The target is a bacterial ribbon-helix-helix protein of the CopG family. The binder is a small protein of three helices that must cover a surface where greasy side chains lie among charged ones of both signs. Nonpolar contact has to be won without burying a charge that has no partner, and every polar group near the edge must find something to pair with.

Target sequence: MATLSTPKQATSIKLSIDTKKAIEHLAEQENRSVHYMLVTAIEEFVTRKQEEAEYQEYIKNRVLASEKRLYEQGADNLTSEQVRNNVKQFLLTIK
Starting design: SAEEAAEEVVRAIFKSGSKNFDSESLLRILKSLRAFVEDAEGISEEFRKFLLEVIDVVEEVLRKQ

In silico complex, binder last:
Amino acid sequence: MATLSTPKQATSIKLSIDTKKAIEHLAEQENRSVHYMLVTAIEEFVTRKQEEAEYQEYIKNRVLASEKRLYEQGADNLTSEQVRNNVKQFLLTIK
Amino acid sequence: SAEEAAEEVVRAIFKSGSKNFDSESLLRILKSLRAFVEDAEGISEEFRKFLLEVIDVVEEVLRKQ
Repeated sequence: MATLSTPKQATSIKLSIDTKKAIEHLAEQENRSVHYMLVTAIEEFVTRKQEEAEYQEYIKNRVLASEKRLYEQGADNLTSEQVRNNVKQFLLTIK
Repeated sequence: SAEEAAEEVVRAIFKSGSKNFDSESLLRILKSLRAFVEDAEGISEEFRKFLLEVIDVVEEVLRKQ
């Protein structure tokens, strides 16, 4: 996680010619510098990855906790068809 | 019950009432969850198969939506 107010450090990257031309075109369309476009894209990528990792950890814990619910009413005879139908029906309700 | 367990898993995947992830993000999250479930220790093989099937169905729905 990036800390607030950290000093900036220089980093060099090489982009394919086609990618560089594309980001230059996008920067022109938005009236922004190429630097701004790159920094914004990288920061959005980092934020997304951090949010996904946090959500993955949440899901893992919740999923592991569901084992007891599986067996609370005699969860014998779980077929792939029964599981699939249960999930599909529930997804229709939470839309 | 299998119904209650499936609902709990699906609710966790969609994080009811909080952050909305688009389908591409959810598919990436499910890929990570699948790998975790495949390698998880301390769960029954019946539960492992159940979870993998739930993940399969959710992925199918997300790719068709």

On the target, the nonpolar ground includes I59, V63, L64, L70, V83, V87, F90 and L91. Around it sit acids (E52, E67, D76) and bases (K60, R62, R84, K88), with Y55 and Y71 offering both ring and hydroxyl. In the starting design, helix 1 ran along F90 and L91, helix 2 lay near Y55, I59 and L64, and helix 3 covered L70, V83 and V87. Everything here, structures and outcomes alike, was computed; nobody has measured whether any of these designs binds.

Each step below was compared with the best design so far.

## Step 1: E3->K / A12->L

The pair was predicted to leave binding about unchanged, so the starting design stayed the best so far. Both positions are on the binder's helix 1. E3 had only brushed target N86, and K3 made similarly light contact with D76, L78 and N86. A12 had touched R62; L12 reached Y58, R62 and E67, while its backbone kept a hydrogen bond to Y55. The added contact at 12 brought no clear gain in this pairing, and the contacts don't say why.

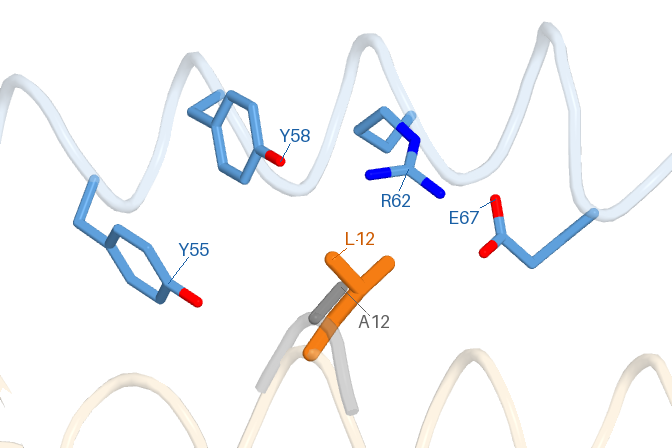
A12->L with target residues Y55, Y58, R62 and E67; the old side chain is gray, the new one orange and the target blue. These views use one predicted model apiece and draw its polar contacts as dashes; the discussion ignores those that don't recur across predictions.

## Step 2: E46->V / L51->W

This pair was predicted to improve binding, and it was carried forward. Both residues belong to helix 3. E46 had hydrogen-bonded to target Y71; V46 lay against A75 and D76 instead. L51 had touched only V63, whereas W51 met V63 and L70 and hydrogen-bonded to S66. A likely reason is that the larger aromatic side chain covered more nonpolar surface, though the two substitutions were not tested apart.

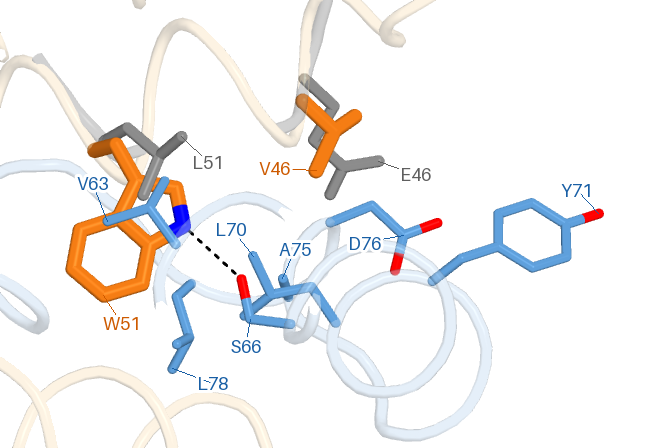
L51->W and E46->V with target residues V63, S66, L70, Y71, A75, D76 and L78.

## Step 3: E7->L / F36->L

The double substitution scored below the best design so far in the predictions and was dropped. On helix 1, E7 had rested on target F90; L7 kept that contact and added V87. On helix 2, L36 stayed against K60 and L64, just as F36 had. Judged by contacts alone, nothing was lost, so the drop remains unexplained.

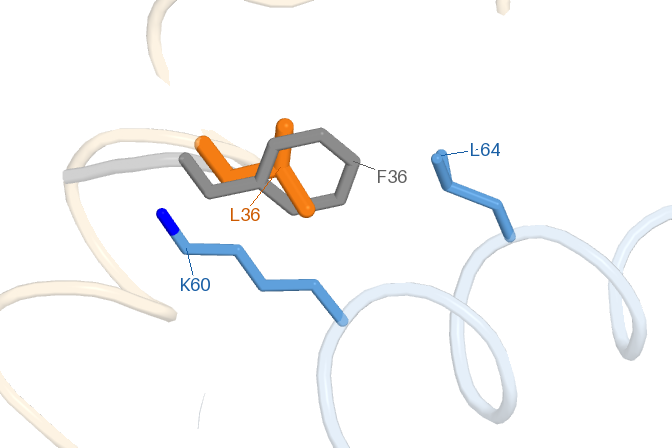
F36->L with target residues K60 and L64.

## Step 4: A12->L / F47->H

Here the prediction was a plain improvement, and both substitutions were kept. L12 touched target Y58, I59 and R62, with the backbone hydrogen bond to Y55 intact. On helix 3, F47 had covered V63, E67 and L70. H47 gave up V63, but gained Y71 and a hydrogen bond to E67. Histidine's polar ring probably suits a spot where an acid sits beside nonpolar residues. How much each substitution contributed is unknown; L12 had made no clear difference when paired with K3.

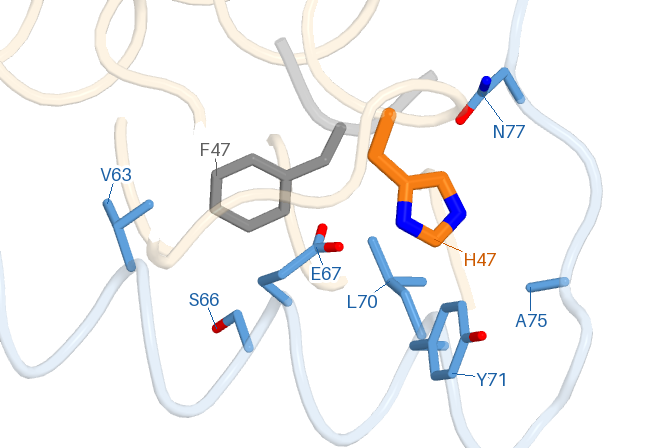
F47->H with target residues V63, S66, E67, L70, Y71, A75 and N77.

## Step 5: A2->Q / K15->G

Predicted binding improved again, and the pair became part of the best design so far. A2, at the start of helix 1, had touched only target L78. Q2 spread over L70, D76, N77 and L78, and its side chain hydrogen-bonded to the backbone of D76 and L78. K15, in the loop after helix 1, had merely grazed I94, and G15 touched nothing steadily. The longer, polar glutamine offers the likelier explanation, but the pair was not separated, and S44 lost its hydrogen bonds to E67.

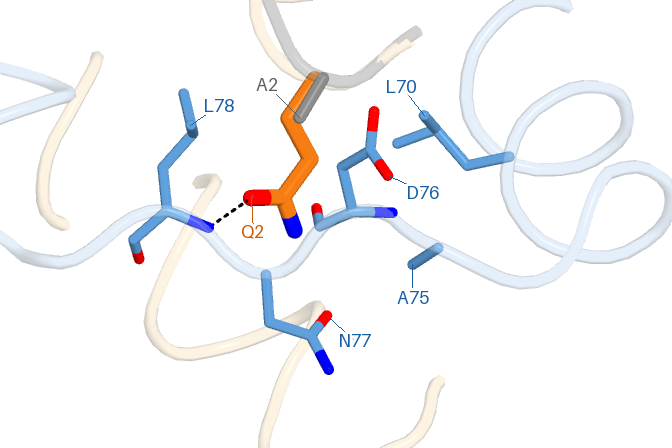
A2->Q with target residues L70, A75, D76, N77 and L78.

## Step 6: F36->Y / V57->D

Together these were predicted to impair binding severely, and neither was kept. F36 had rested on target K60 and L64, and V57, on helix 3, on R84, V87 and K88. The model found no reliable placement for the new version, so its contacts cannot be read. Aspartate might have paired with R84 or K88, but a small charged group is a poor match for V87, which may have mattered.

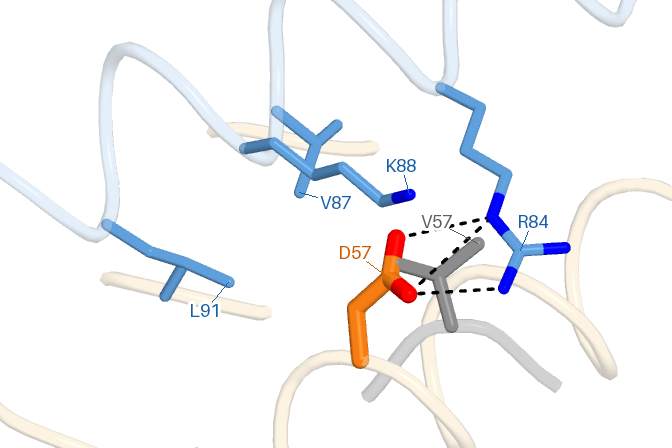
V57->D with target residues R84, V87, K88 and L91.

## Step 7: S25->R / I43->A

A large predicted loss followed, and the best design so far stood. S25, on helix 2, had touched and hydrogen-bonded to target E52. R25 held no lasting contact, even though its charge is opposite to that of E52. I43, in the loop before helix 3, had lain against E67; A43 reached nothing, presumably because its side chain is so short. S1 also lost its backbone hydrogen bond to Q73. Which substitution did the damage is unresolved.

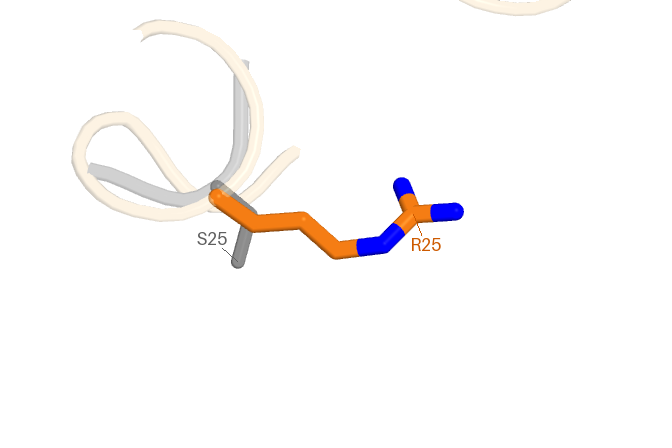
S25->R, with the old binder laid onto the new pose; no target residue is close enough to be drawn.

## Step 8: I29->W / I43->Q

This combination also scored far below the best design so far, by prediction, and was set aside. I29, on helix 2, had sat against target Y55 and Q56, and I43 against E67. No trustworthy placement emerged for the new pair. Tryptophan is much bulkier than isoleucine and may not have fitted, but the change at 43 could equally be responsible.

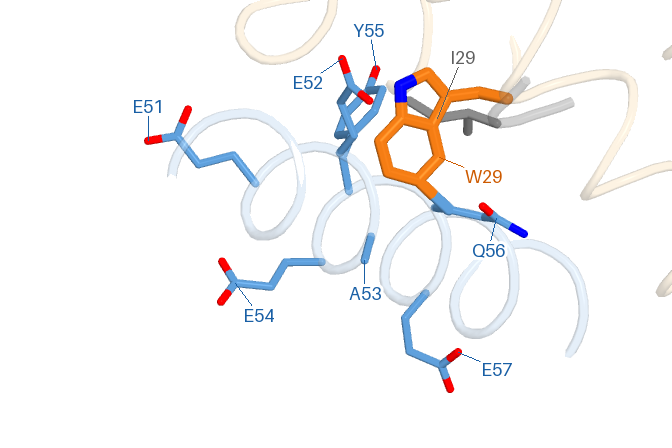
I29->W with target residues E51, E52, A53, E54, Y55, Q56 and E57.

## Step 9: Q2->S / L12->Y

Binding was predicted to be strongly impaired, so Q2 and L12 stayed. S2 kept only target L78, losing L70, D76, N77 and both hydrogen bonds to the target's backbone, as might be expected of a much shorter side chain. Y12 held on to R62 but lost Y58 and I59, and its backbone hydrogen bond moved from Y55 to R62. Both positions lost contacts, so the blame cannot be divided.

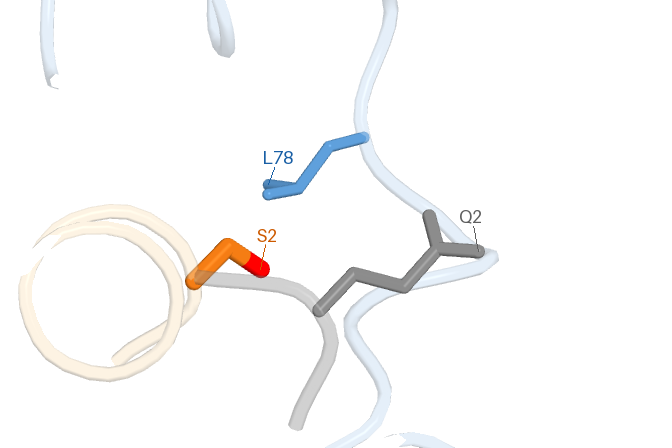
Q2->S, with the old binder laid onto the new pose and target residue L78.

## Step 10: F21->P / E53->K

The predicted effect was a large loss, and neither substitution was carried forward. F21, in the loop before helix 2, had covered target E51, E52 and Y55. E53, on helix 3, had touched S80, V83 and R84 and formed a salt bridge with R84. The new placement was unreliable. Lysine would bring a positive charge towards R84, a plausible source of repulsion, while proline removed an aromatic ring at 21.

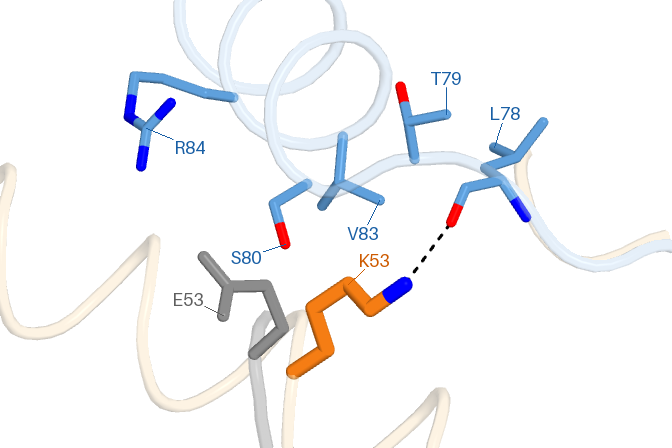
E53->K with target residues L78, T79, S80, V83 and R84.

## Step 11: L12->I / I29->Q

Once more the pair was predicted to be far worse, leaving the best design so far in place. The binder shifted on the target. I12 kept only R62, losing Y58, I59 and the backbone hydrogen bond to Y55. Q29 kept Y55 but not Q56. Glutamine's polarity may suit position 29 less well than isoleucine, though the shift blurs any reading of single residues.

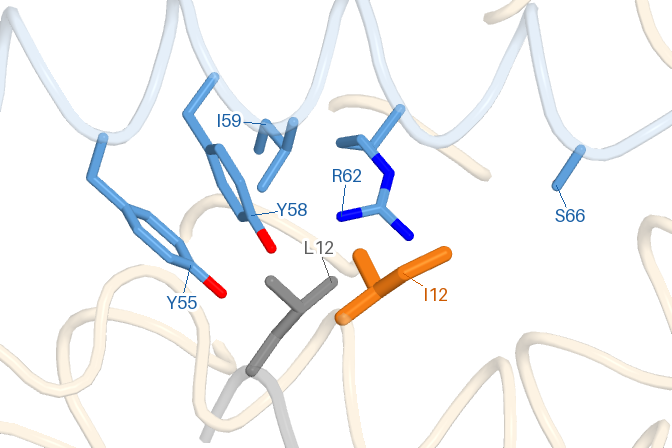
L12->I with target residues Y55, Y58, I59, R62 and S66.

## Step 12: A6->G / F36->I

Predicted binding was about level with the best design so far, so nothing was changed. A6, on helix 1, had only skimmed target N86 and V87, and G6 made no steady contact. I36 kept K60 but let go of L64. Elsewhere, E8 gained a salt bridge with R69 and E60 one with K88, while S32 lost its hydrogen bond to K60. These gains and losses may have roughly balanced.

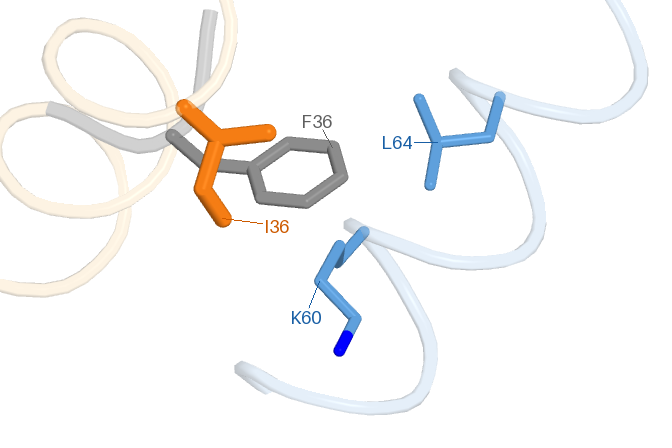
F36->I with target residues K60 and L64.

## Step 13: H47->F / E60->K

This pair was predicted to impair binding heavily and was rejected. F47 regained target V63 and added S66 while holding E67 and L70, but the hydrogen bond to E67 and the contact with A75 were gone. At 60, on helix 3, the salt bridge with R84 disappeared and K60 made no steady contact. Swapping an acid for a base near R84 is a likely part of the problem, though the effect of F47 was not isolated.

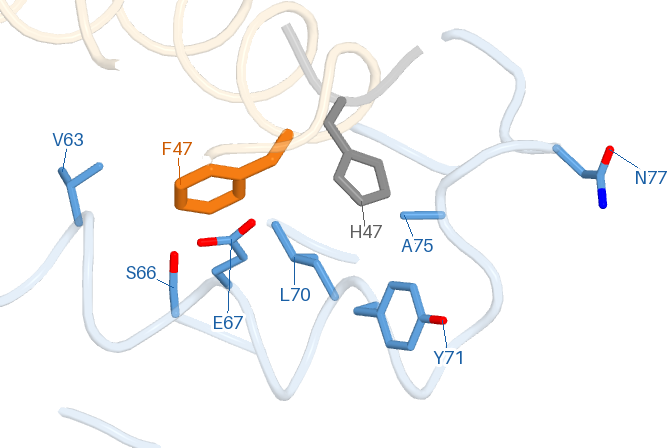
H47->F with target residues V63, S66, E67, L70, Y71, A75 and N77.

## Step 14: R11->E / E53->N

No clear change was predicted, and the best design so far was retained. Residue 11, on helix 1, stayed at the margin near target F90. N53 lost V83 and the salt bridge with R84, yet kept S80 and hydrogen-bonded to it. New hydrogen bonds from E7 to N86 and from E8 to S66 may have offset the loss.

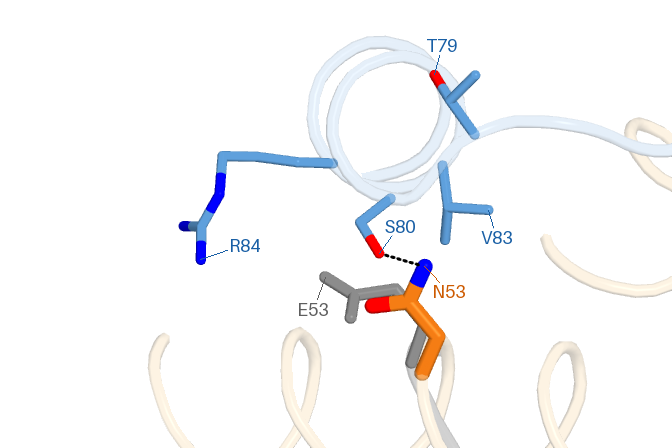
E53->N with target residues T79, S80, V83 and R84.

## Step 15: A5->I / F36->Y

The result was a plain predicted loss, and the pair was not kept. I5, on helix 1, held target L70 and added S66. Y36 stayed on K60 but lost L64. That missing contact is not a sufficient explanation, because I36 had lost it too without a clear penalty. The cause stays open.

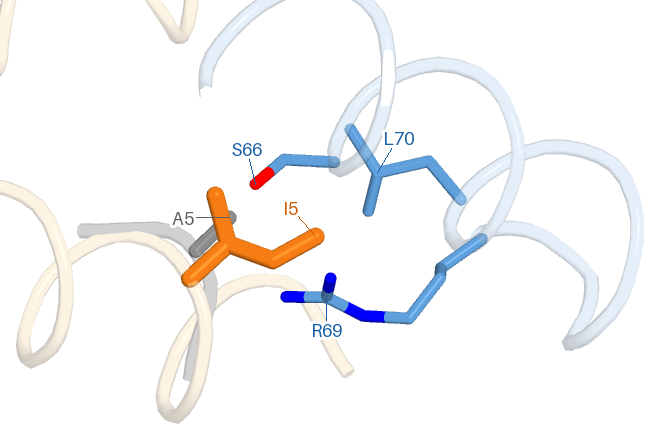
A5->I with target residues S66, R69 and L70.

## Step 16: F21->M / F50->Y

These substitutions were also predicted to impair binding, though not drastically, and were discarded. M21 kept target E51 and Y55 but lost E52. Y50, on helix 3, kept V83 and exchanged L70 for L78. Tyrosine's added hydroxyl may suit this nonpolar spot poorly. Q2 also lost its hydrogen bond to the backbone of L78, so the loss has several possible sources.

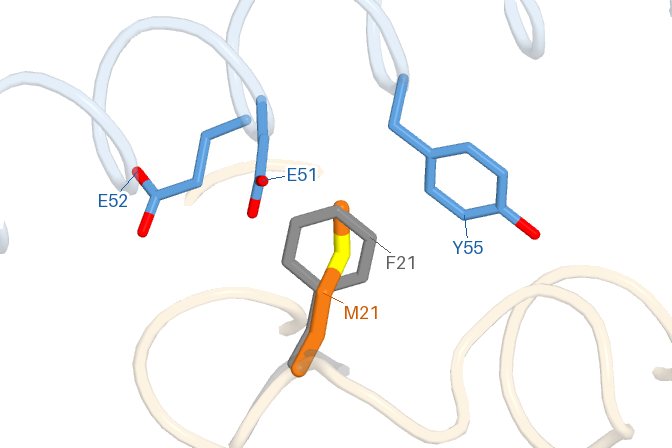
F21->M with target residues E51, E52 and Y55.

## The best design

The best design overall was the one reached in step 5, carrying A2->Q, A12->L, K15->G, E46->V, F47->H and L51->W. It was predicted to bind far better than the starting design, with a confidently modelled interface.

Final design: SQEEAAEEVVRLIFGSGSKNFDSESLLRILKSLRAFVEDAEGISEVHRKFWLEVIDVVEEVLRKQ

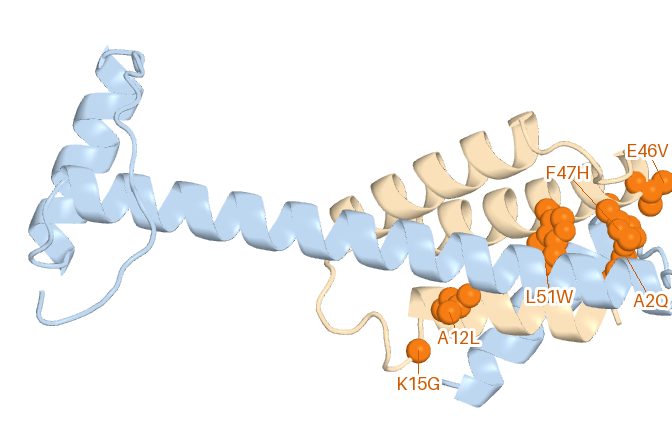
The whole final complex, with the target in pale blue, the binder in pale orange and the side chains that differ from the start as orange spheres.

## What this target wants from a binder

The predictions favor a nonpolar core with well-matched polar groups around it. On helix 3, W51 covers target V63 and L70, F50 meets L70 and V83, and V57 lies by V87. On helix 1, leucine is the best-supported choice at 12, beside Y58 and I59; isoleucine and tyrosine there came only in pairs that fared much worse. On helix 2, I29 is worth keeping against Y55 and Q56, since both pairs that replaced it lost heavily. Position 36 is less settled: isoleucine was tolerated, while leucine and tyrosine appeared only in losing pairs.

At the edges, reach and polarity seem to count. A long polar side chain at 2 can hydrogen-bond to the target's backbone around D76 and L78, and histidine at 47 can pair with E67. Near R84, acids at 53 and 60 are the natural match; asparagine was tolerated at 53, but lysine at either position came with a large predicted loss. It also seems wise to leave S25, I43 and F21 alone, although every substitution there was tested alongside another. The main things to avoid are positive charge facing R84, and short side chains where Q2 and I43 make their contacts.